The starting design is an 87-residue helical minibinder, modelled against a mostly helical face of a type II toxin-antitoxin mRNA interferase toxin of the RelE/StbE family, from Paracoccaceae.

Target sequence: MPSARPDWTDEARQDLAAIIAYIAADNPAAADAFLDRIIDRTDSLPHHPHAFRKGRLPGTREMVLHPHYILVYAPRADGILILRLLHSARNWP

Starting binder: MTREELREEFKKQVKKLDKETIEALLRAVEEAAESGDTSGLSSLYSSSSSPEARTVIGLILAGMFNDEYVIYALKKALKEKEEEEKQ

Predicted structure:
Amino acid sequence: MPSARPDWTDEARQDLAAIIAYIAADNPAAADAFLDRIIDRTDSLPHHPHAFRKGRLPGTREMVLHPHYILVYAPRADGILILRLLHSARNWP
Amino acid sequence: MTREELREEFKKQVKKLDKETIEALLRAVEEAAESGDTSGLSSLYSSSSSPEARTVIGLILAGMFNDEYVIYALKKALKEKEEEEKQ
């Protein structure tokens, strides 16, 4: 059955808020739809913790959200930790 | 993460704003609530150099919160800034 919802670092929470705000400055409805998609996709992660490609940092994985955004997360024994939400064209770290 | 947790992030970002920014936001939100015209908020977003201010303005523009809540949150933050200045 479903695991606990993922935990989010402070940085990841700030990343999400900034991206939603950025989209909303141009298209409020798109921002709302993107938020719904993020919540849905991240709530499903505990069911498939290893489904997405290995991330550039050891111990992490990366899920593509929309063509322009990636979510960096770590599978853990007690669930999922979401580390960052990044624009996919950005040089990061 | 839930929409309620995003409301908490909004409050954290508002607390990071300086008094002058909070005052400008409050005027822009009140004007938008009265007229339905959000162009003042959009202009403030475009002209702001503060990532915190842009996040706050954009979340307001997203319609994540009703006008009454936004006005309440901004007034509360303004009151807290004024109390800090007295200390």
């Amino acid at each position: 059955m479903p695991s606990a919802r993922p935990d989010w670092t402070d940085e990841a929470r700030q990343d999400l808020a900034a991206i939603i705000a950025y989209i909303a400055a141009d298209n409020p409805a798109a921002a709302d739809a993107f938020l719904d998609r993020i919540i849905d996709r991240t709530d499903s992660l505990p069911h498939h913790p290893h489904a997405f490609r290995k991330g550039r940092l050891p111990g992490t994985r990366e899920m593509v959200l929309h063509p322009h955004y990636i979510l960096v997360y770590a599978p853990r024994a007690d669930g999922i930790l979401i580390l960052r939400l990044l624009h996919s064209a950005r040089n990061w770290p | 993460m839930t929409r309620e947790e995003l409301r908490e992030e909004f409050k954290k970002q508002v607390k990071k704003l300086d008094k002058e920014t909070i005052e400008a936001l409050l005027r822009a939100v009140e004007e938008a609530a009265e007229s339905g015209d959000t162009s003042g908020l959009s202009s403030l977003y475009s002209s702001s150099s503060s990532p915190e201010a842009r996040t706050v303005i954009g979340l307001i523009l997203a319609g994540m919160f009703n006008d009454e809540y936004v006005i309440y949150a901004l007034k509360k933050a303004l009151k807290e800034k004024e109390e800090e200045e007295k200390q």

All structures and binding effects here are computed predictions, not measurements.

The binder's Met1 rests against target Trp8, Arg13 and Leu16. Along its first helix, Arg3 forms salt bridges with target Asp32 and Asp36, Glu5 pairs with target Arg13, Leu6 meets target Ala17 and Leu35, and Glu9 lies against target Arg13 and Gln14. Binder Tyr45, Thr55, Leu59 and Met64 touch target Ala25, Ala17, Ile20 and Leu35, respectively.

Binder Leu6 sits against target Ala17 and Leu35. Does the replacement L6F raise, lower or preserve binding?

Prediction: It raises binding and becomes the running best. Phe6 keeps both contacts and adds target Leu16 and Ile20. The larger ring probably fills this hydrophobic patch better, outweighing the loss of binder Glu5's salt bridge.

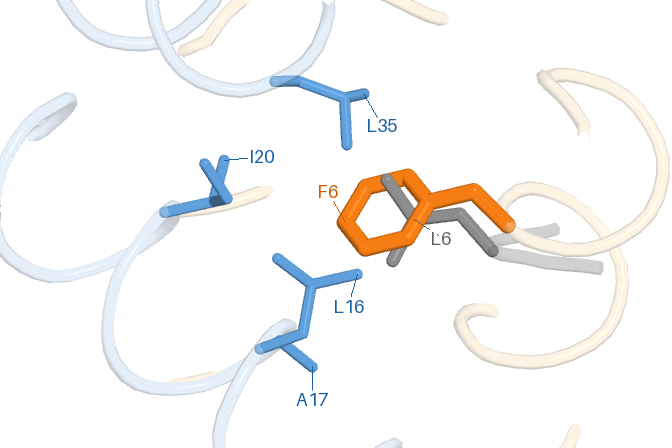
L6F, with the old side chain gray, the new one orange, and target Leu16, Ala17, Ile20 and Leu35 blue. In every panel, a dashed line is a polar contact in that particular model; only those that persist from model to model count as bonds in the text.

Binder Lys16, in the first helix, only grazes target Gln14. How does K16M change affinity?

Prediction: It probably leaves affinity unchanged, and is not kept. Met16 finds no lasting partner, suggesting that the lysine's glancing contact contributes little.

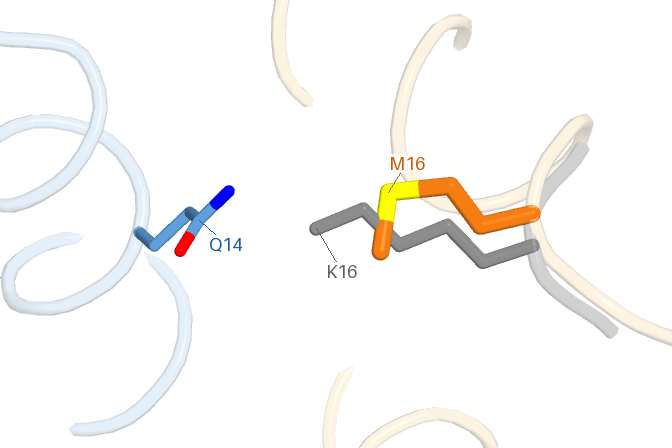
K16M beside target Gln14.

Binder Tyr45, in the third helix, leans on target Ala25. Is Y45M expected to increase affinity?

Prediction: No; a decrease is expected, so Tyr45 stays. Met45 has no steady hold on the target. A broad, rigid ring may cover the small alanine better than a flexible chain can.

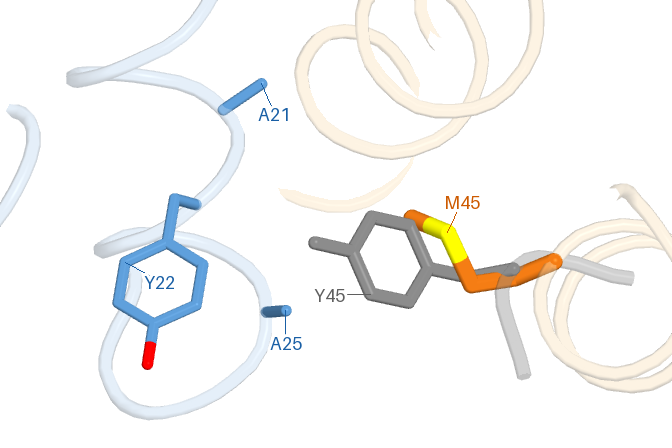
Y45M with target Ala21, Tyr22 and Ala25.

Binder Thr2, in the opening loop, brushes target Arg5 and Ile39. With T2W, is binding increased, decreased or unchanged?

Prediction: Greatly decreased, and the replacement is dropped. Trp2 settles against target Trp8, Leu16 and Ile39, while binder Met1 loses target Trp8, Arg13 and Leu16. The bulky indole appears to displace a methionine better suited to that site.

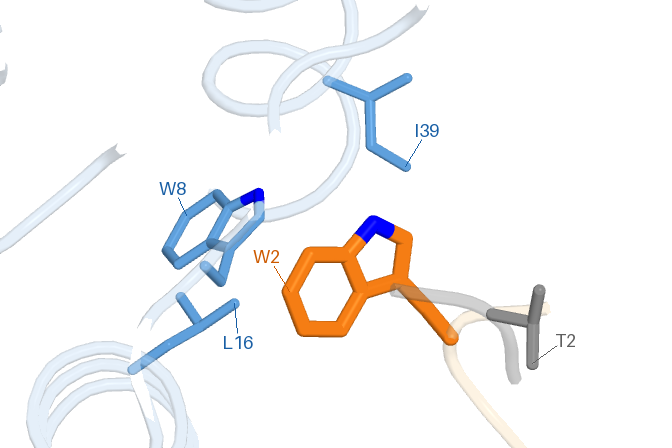
T2W with target Trp8, Leu16 and Ile39, the old binder laid onto the new pose.

Binder Met1 touches target Trp8, Arg13 and Leu16, and binder Glu9 touches the same arginine. True or false: would M1I with E9Y cost some binding?

Prediction: True, much is lost, and neither is kept. Ile1 no longer reaches target Arg13, while Tyr9 lies against that arginine and target Ala17. Binder Phe6 also loses target Ile20. The branched isoleucine or the missing negative charge could be responsible; this round cannot separate them.

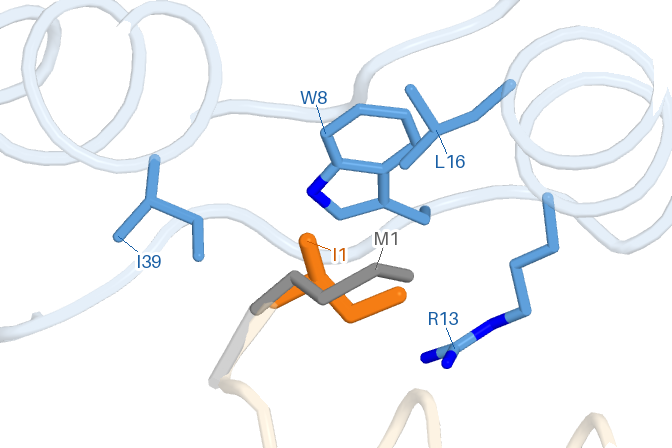
M1I with target Trp8, Arg13, Leu16 and Ile39.

Binder Lys16 skims target Gln14, while binder Ser49, in a loop, has no stable target contact. Do K16R and S49D together raise, lower or preserve binding?

Prediction: They raise it, and both join Phe6 in the running best. Arg16 still only skims target Gln14, and Asp49 gains no partner. The contacts do not explain the gain, and neither replacement can be credited alone.

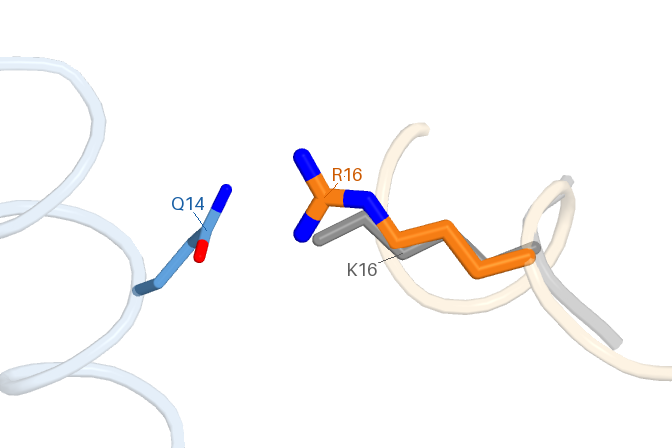
K16R beside target Gln14.

Binder Thr55, in the fourth helix, rests on target Ala17. How does T55I change affinity?

Prediction: It probably lowers affinity, so Thr55 remains. Ile55 meets target Gln14 and Ala18 instead. New polar contacts form with target Arg13 and Gln14, but binder Arg3 lets go of target Asp32 and Leu35. The extra bulk may tilt the binder away from that side of the site.

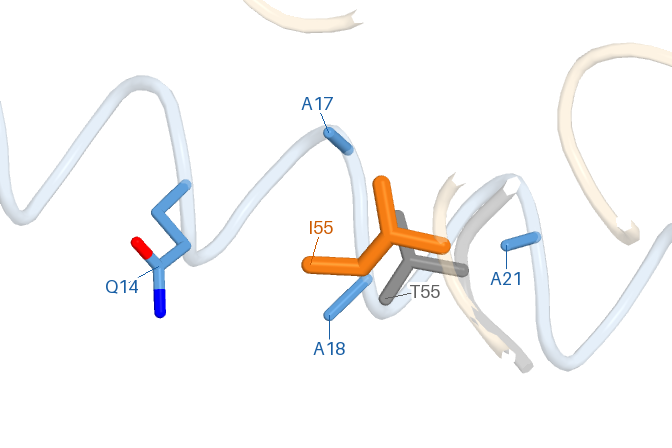
T55I with target Gln14, Ala17, Ala18 and Ala21.

Binder Glu34, in the second helix, makes no sustained contact with the target. Is E34K expected to increase affinity?

Prediction: No; little change is expected, and the running best stands. Lys34 also lacks a target partner, so the charge reversal probably lies too far from the interface to matter.

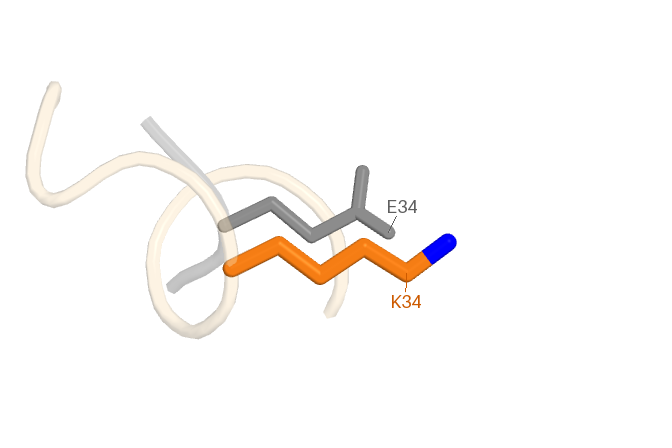
E34K, with no target residue near enough to draw.

Binder Arg3 bridges to target Asp32 and Asp36, hydrogen-bonds to the former's backbone and touches target Leu35. Binder Glu9 now forms a salt bridge with target Arg13. With R3K and E9Y, is binding increased, decreased or unchanged?

Prediction: Sharply decreased, and both are discarded. The binder cannot be placed reliably, so its new contacts are unknown. Lysine lacks arginine's spread of hydrogen-bond donors and tyrosine lacks glutamate's charge, so both charged anchors may be weakened.

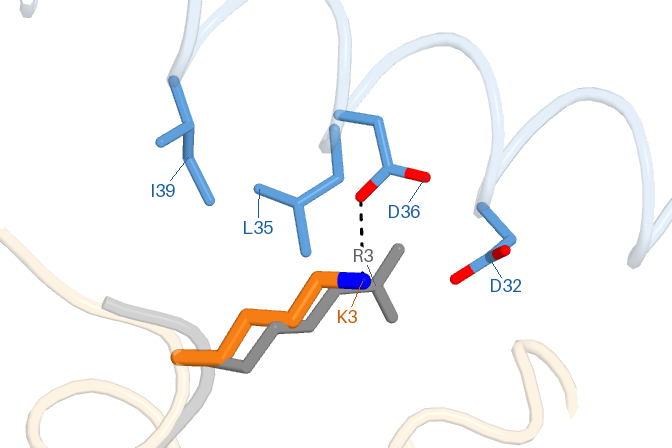
R3K with target Asp32, Leu35, Asp36 and Ile39.

Binder Thr2 lightly touches target Arg5 and Ile39, and binder Arg54, in the fourth helix, just reaches target Ala21. True or false: would T2Y with R54K cost some binding?

Prediction: True, binding is lost, and the pair is dropped. Tyr2 hydrogen-bonds to target Arg5 and Asp43 and lies against target Ile39, while Lys54 remains marginal. However, binder Leu59 loses target Ile20 and Ala21. As with tryptophan, a large ring at position 2 may disturb packing elsewhere, though K54's share is unknown.

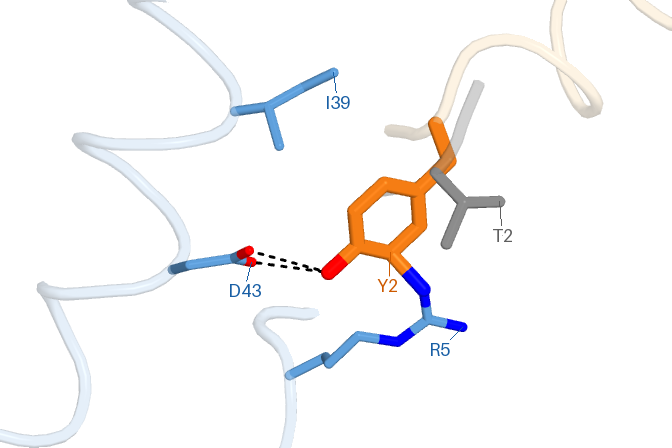
T2Y with target Arg5, Ile39 and Asp43.

Binder Glu9 both lies along target Arg13 and pairs with its charge. Does E9D raise, lower or preserve binding?

Prediction: It lowers binding greatly, so Glu9 stays. Asp9 keeps the salt bridge but loses the packing, and binder Glu5 picks up target Arg5. Charge alone seems insufficient here; glutamate's extra methylene probably supplies needed reach and contact surface.

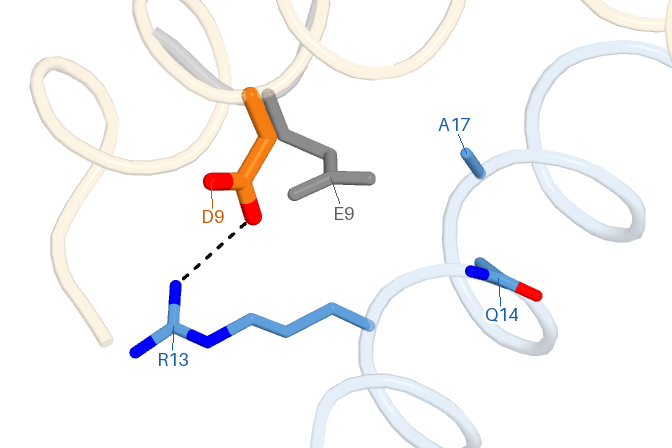
E9D with target Arg13, Gln14 and Ala17.

Binder Ala62, in the fourth helix, sits at the fringe of target Ala24 and Pro28. How does A62S change affinity?

Prediction: It probably raises affinity, and enters the running best. Ser62 makes the same faint contacts, which leaves the gain unexplained. A small polar side chain may simply suit this edge of the interface.

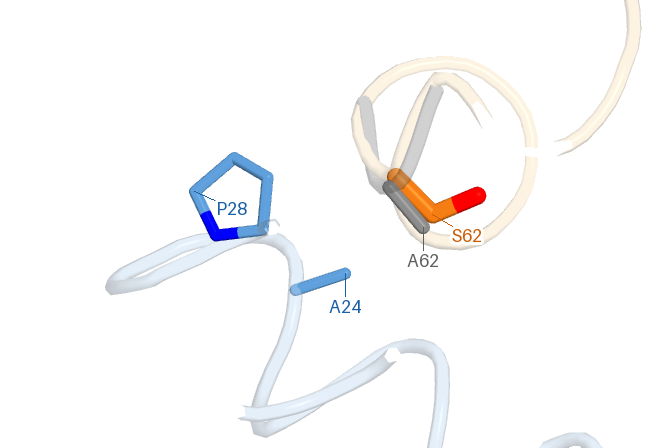
A62S with target Ala24 and Pro28.

Binder Glu9 rests against target Arg13, and binder Leu61, in the fourth helix, grazes target Ala24, Ala25 and Pro28. Is E9M with L61N expected to increase affinity?

Prediction: No; a decrease is expected, and neither carries forward. Met9 touches target Arg13 and Ala17, while binder Phe6 loses that alanine. Asn61 brushes only target Pro28. Removing the acid beside the arginine may hurt, as may trimming the hydrophobic edge.

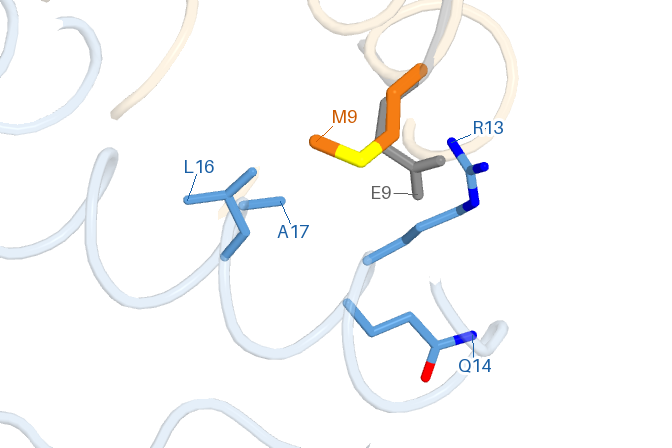
E9M with target Arg13, Gln14, Leu16 and Ala17.

Binder Gln13, in the first helix, meets target Ala17, and binder Thr55 now covers target Ala17 and Ala18. With Q13E and T55S, is binding increased, decreased or unchanged?

Prediction: Decreased, so the running best holds. Glu13 keeps its contact, but Ser55 only skims the target's alanines, and binder Met64 loses target Ile20 and Ala31. Given the isoleucine result, threonine may be the best-fitting size, although the added charge could also contribute.

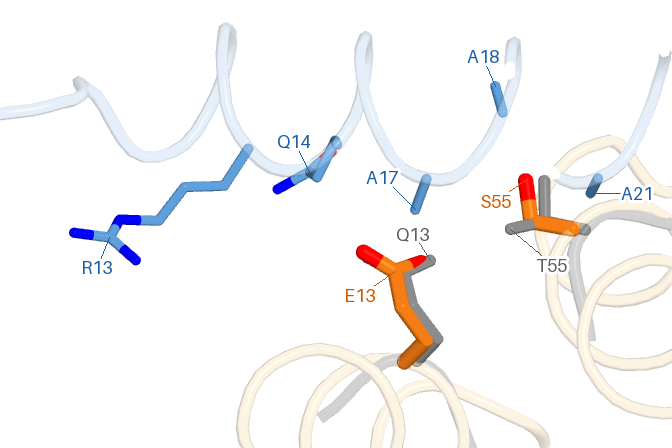
T55S and Q13E with target Arg13, Gln14, Ala17, Ala18 and Ala21.

Binder Phe6 nestles among target Leu16, Ala17, Ile20 and Leu35, while binder Arg16 brushes target Gln14. True or false: would F6M with R16K cost some binding?

Prediction: True, binding is lost, and both are set aside. Met6 misses target Ile20, as the original leucine does, and binder Met64 loses it too. Lys16 still brushes target Gln14. This fits a preference for a ring at position 6, but the return to lysine may share the cost.

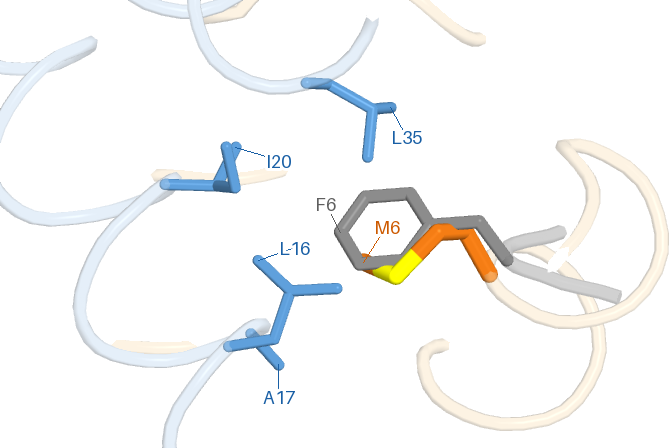
F6M with target Leu16, Ala17, Ile20 and Leu35.

Binder Arg3 engages target Asp32, Leu35, Asp36 and Ile39, and binder Glu9 touches target Arg13. Do R3K and E9R together raise, lower or preserve binding?

Prediction: They lower it greatly and are not kept. Neither new side chain holds a steady target contact, and the binder shifts, with its Met1 leaving target Leu16 and its Leu59 leaving target Ile20. Arg9 probably repels target Arg13, while Lys3 may be unable to span the two aspartates.

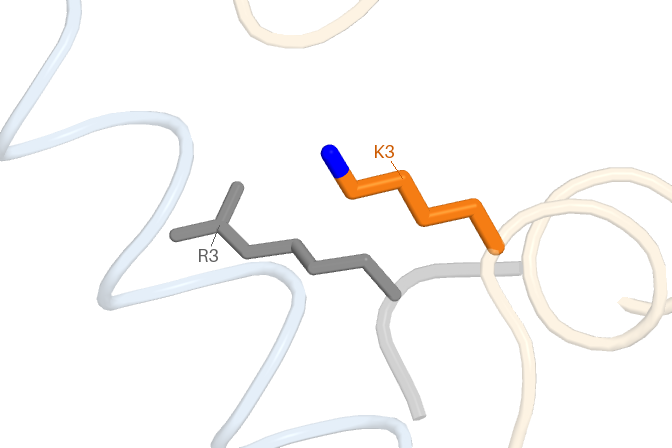
R3K, with the old binder laid onto the new pose and no target residue near enough to draw.

Binder Arg3 holds target Asp32 and Asp36, while binder Leu59, in the fourth helix, presses on target Ile20 and Ala21. How does R3V with L59I change affinity?

Prediction: It probably lowers affinity by a large margin, and the pair is rejected. No dependable bound arrangement emerges. Valine cannot form the salt bridges, and isoleucine's branching may alter the packing, but their effects cannot be separated.

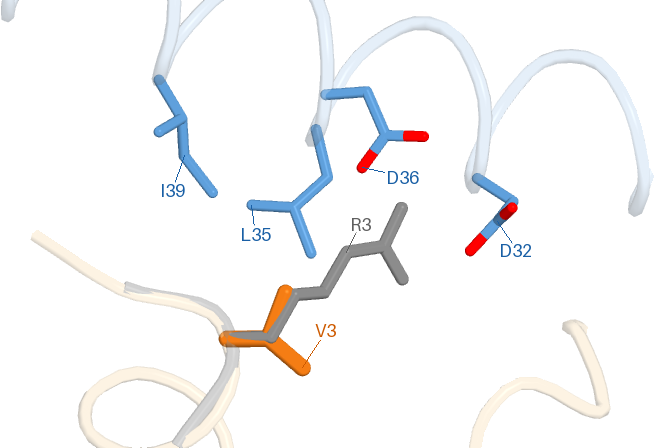
R3V with target Asp32, Leu35, Asp36 and Ile39.

Which design comes out best overall?

The one carrying L6F, K16R, S49D and A62S is predicted to bind far better than the start, with a confidently modelled interface.

Final binder: MTREEFREEFKKQVKRLDKETIEALLRAVEEAAESGDTSGLSSLYSSSDSPEARTVIGLILSGMFNDEYVIYALKKALKEKEEEEKQ

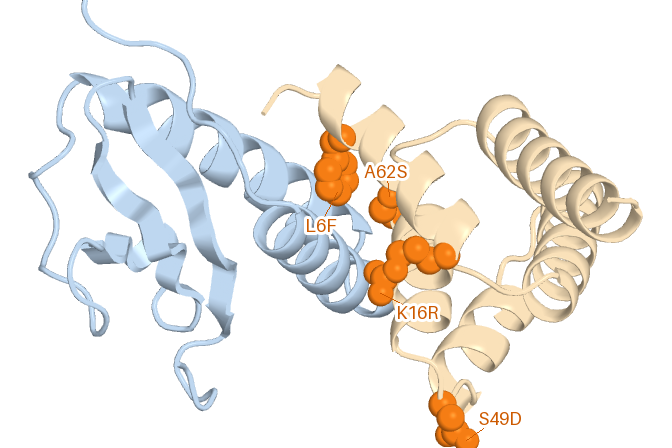
The final complex, with the target pale blue, the binder pale orange and the side chains changed from the start as orange spheres.

What does this target want from a binder?

The predictions favor hydrophobic cover over target Leu16, Ala17, Ile20 and Leu35, supplied by an aromatic Phe6 with binder Leu59 and Met64 alongside. Around it, they favor binder Met1 against target Trp8, the ring of Tyr45 over target Ala25, and a compact Thr55 against target Ala17 and Ala18.

They also favor long, complementary charged side chains: binder Glu9 beside target Arg13, and binder Arg3 across target Asp32 and Asp36, although Arg3 is only ever replaced alongside another residue. Binder Ser62 and the pairing of Arg16 with Asp49 are predicted to help for reasons the contacts do not reveal.

The predictions disfavor large rings at binder position 2, shortening or removing the acid at 9, and enlarging, or possibly shrinking, Thr55. Added contacts appear to be a poor trade when they loosen the binder's Met1, Arg3 or central hydrophobic packing.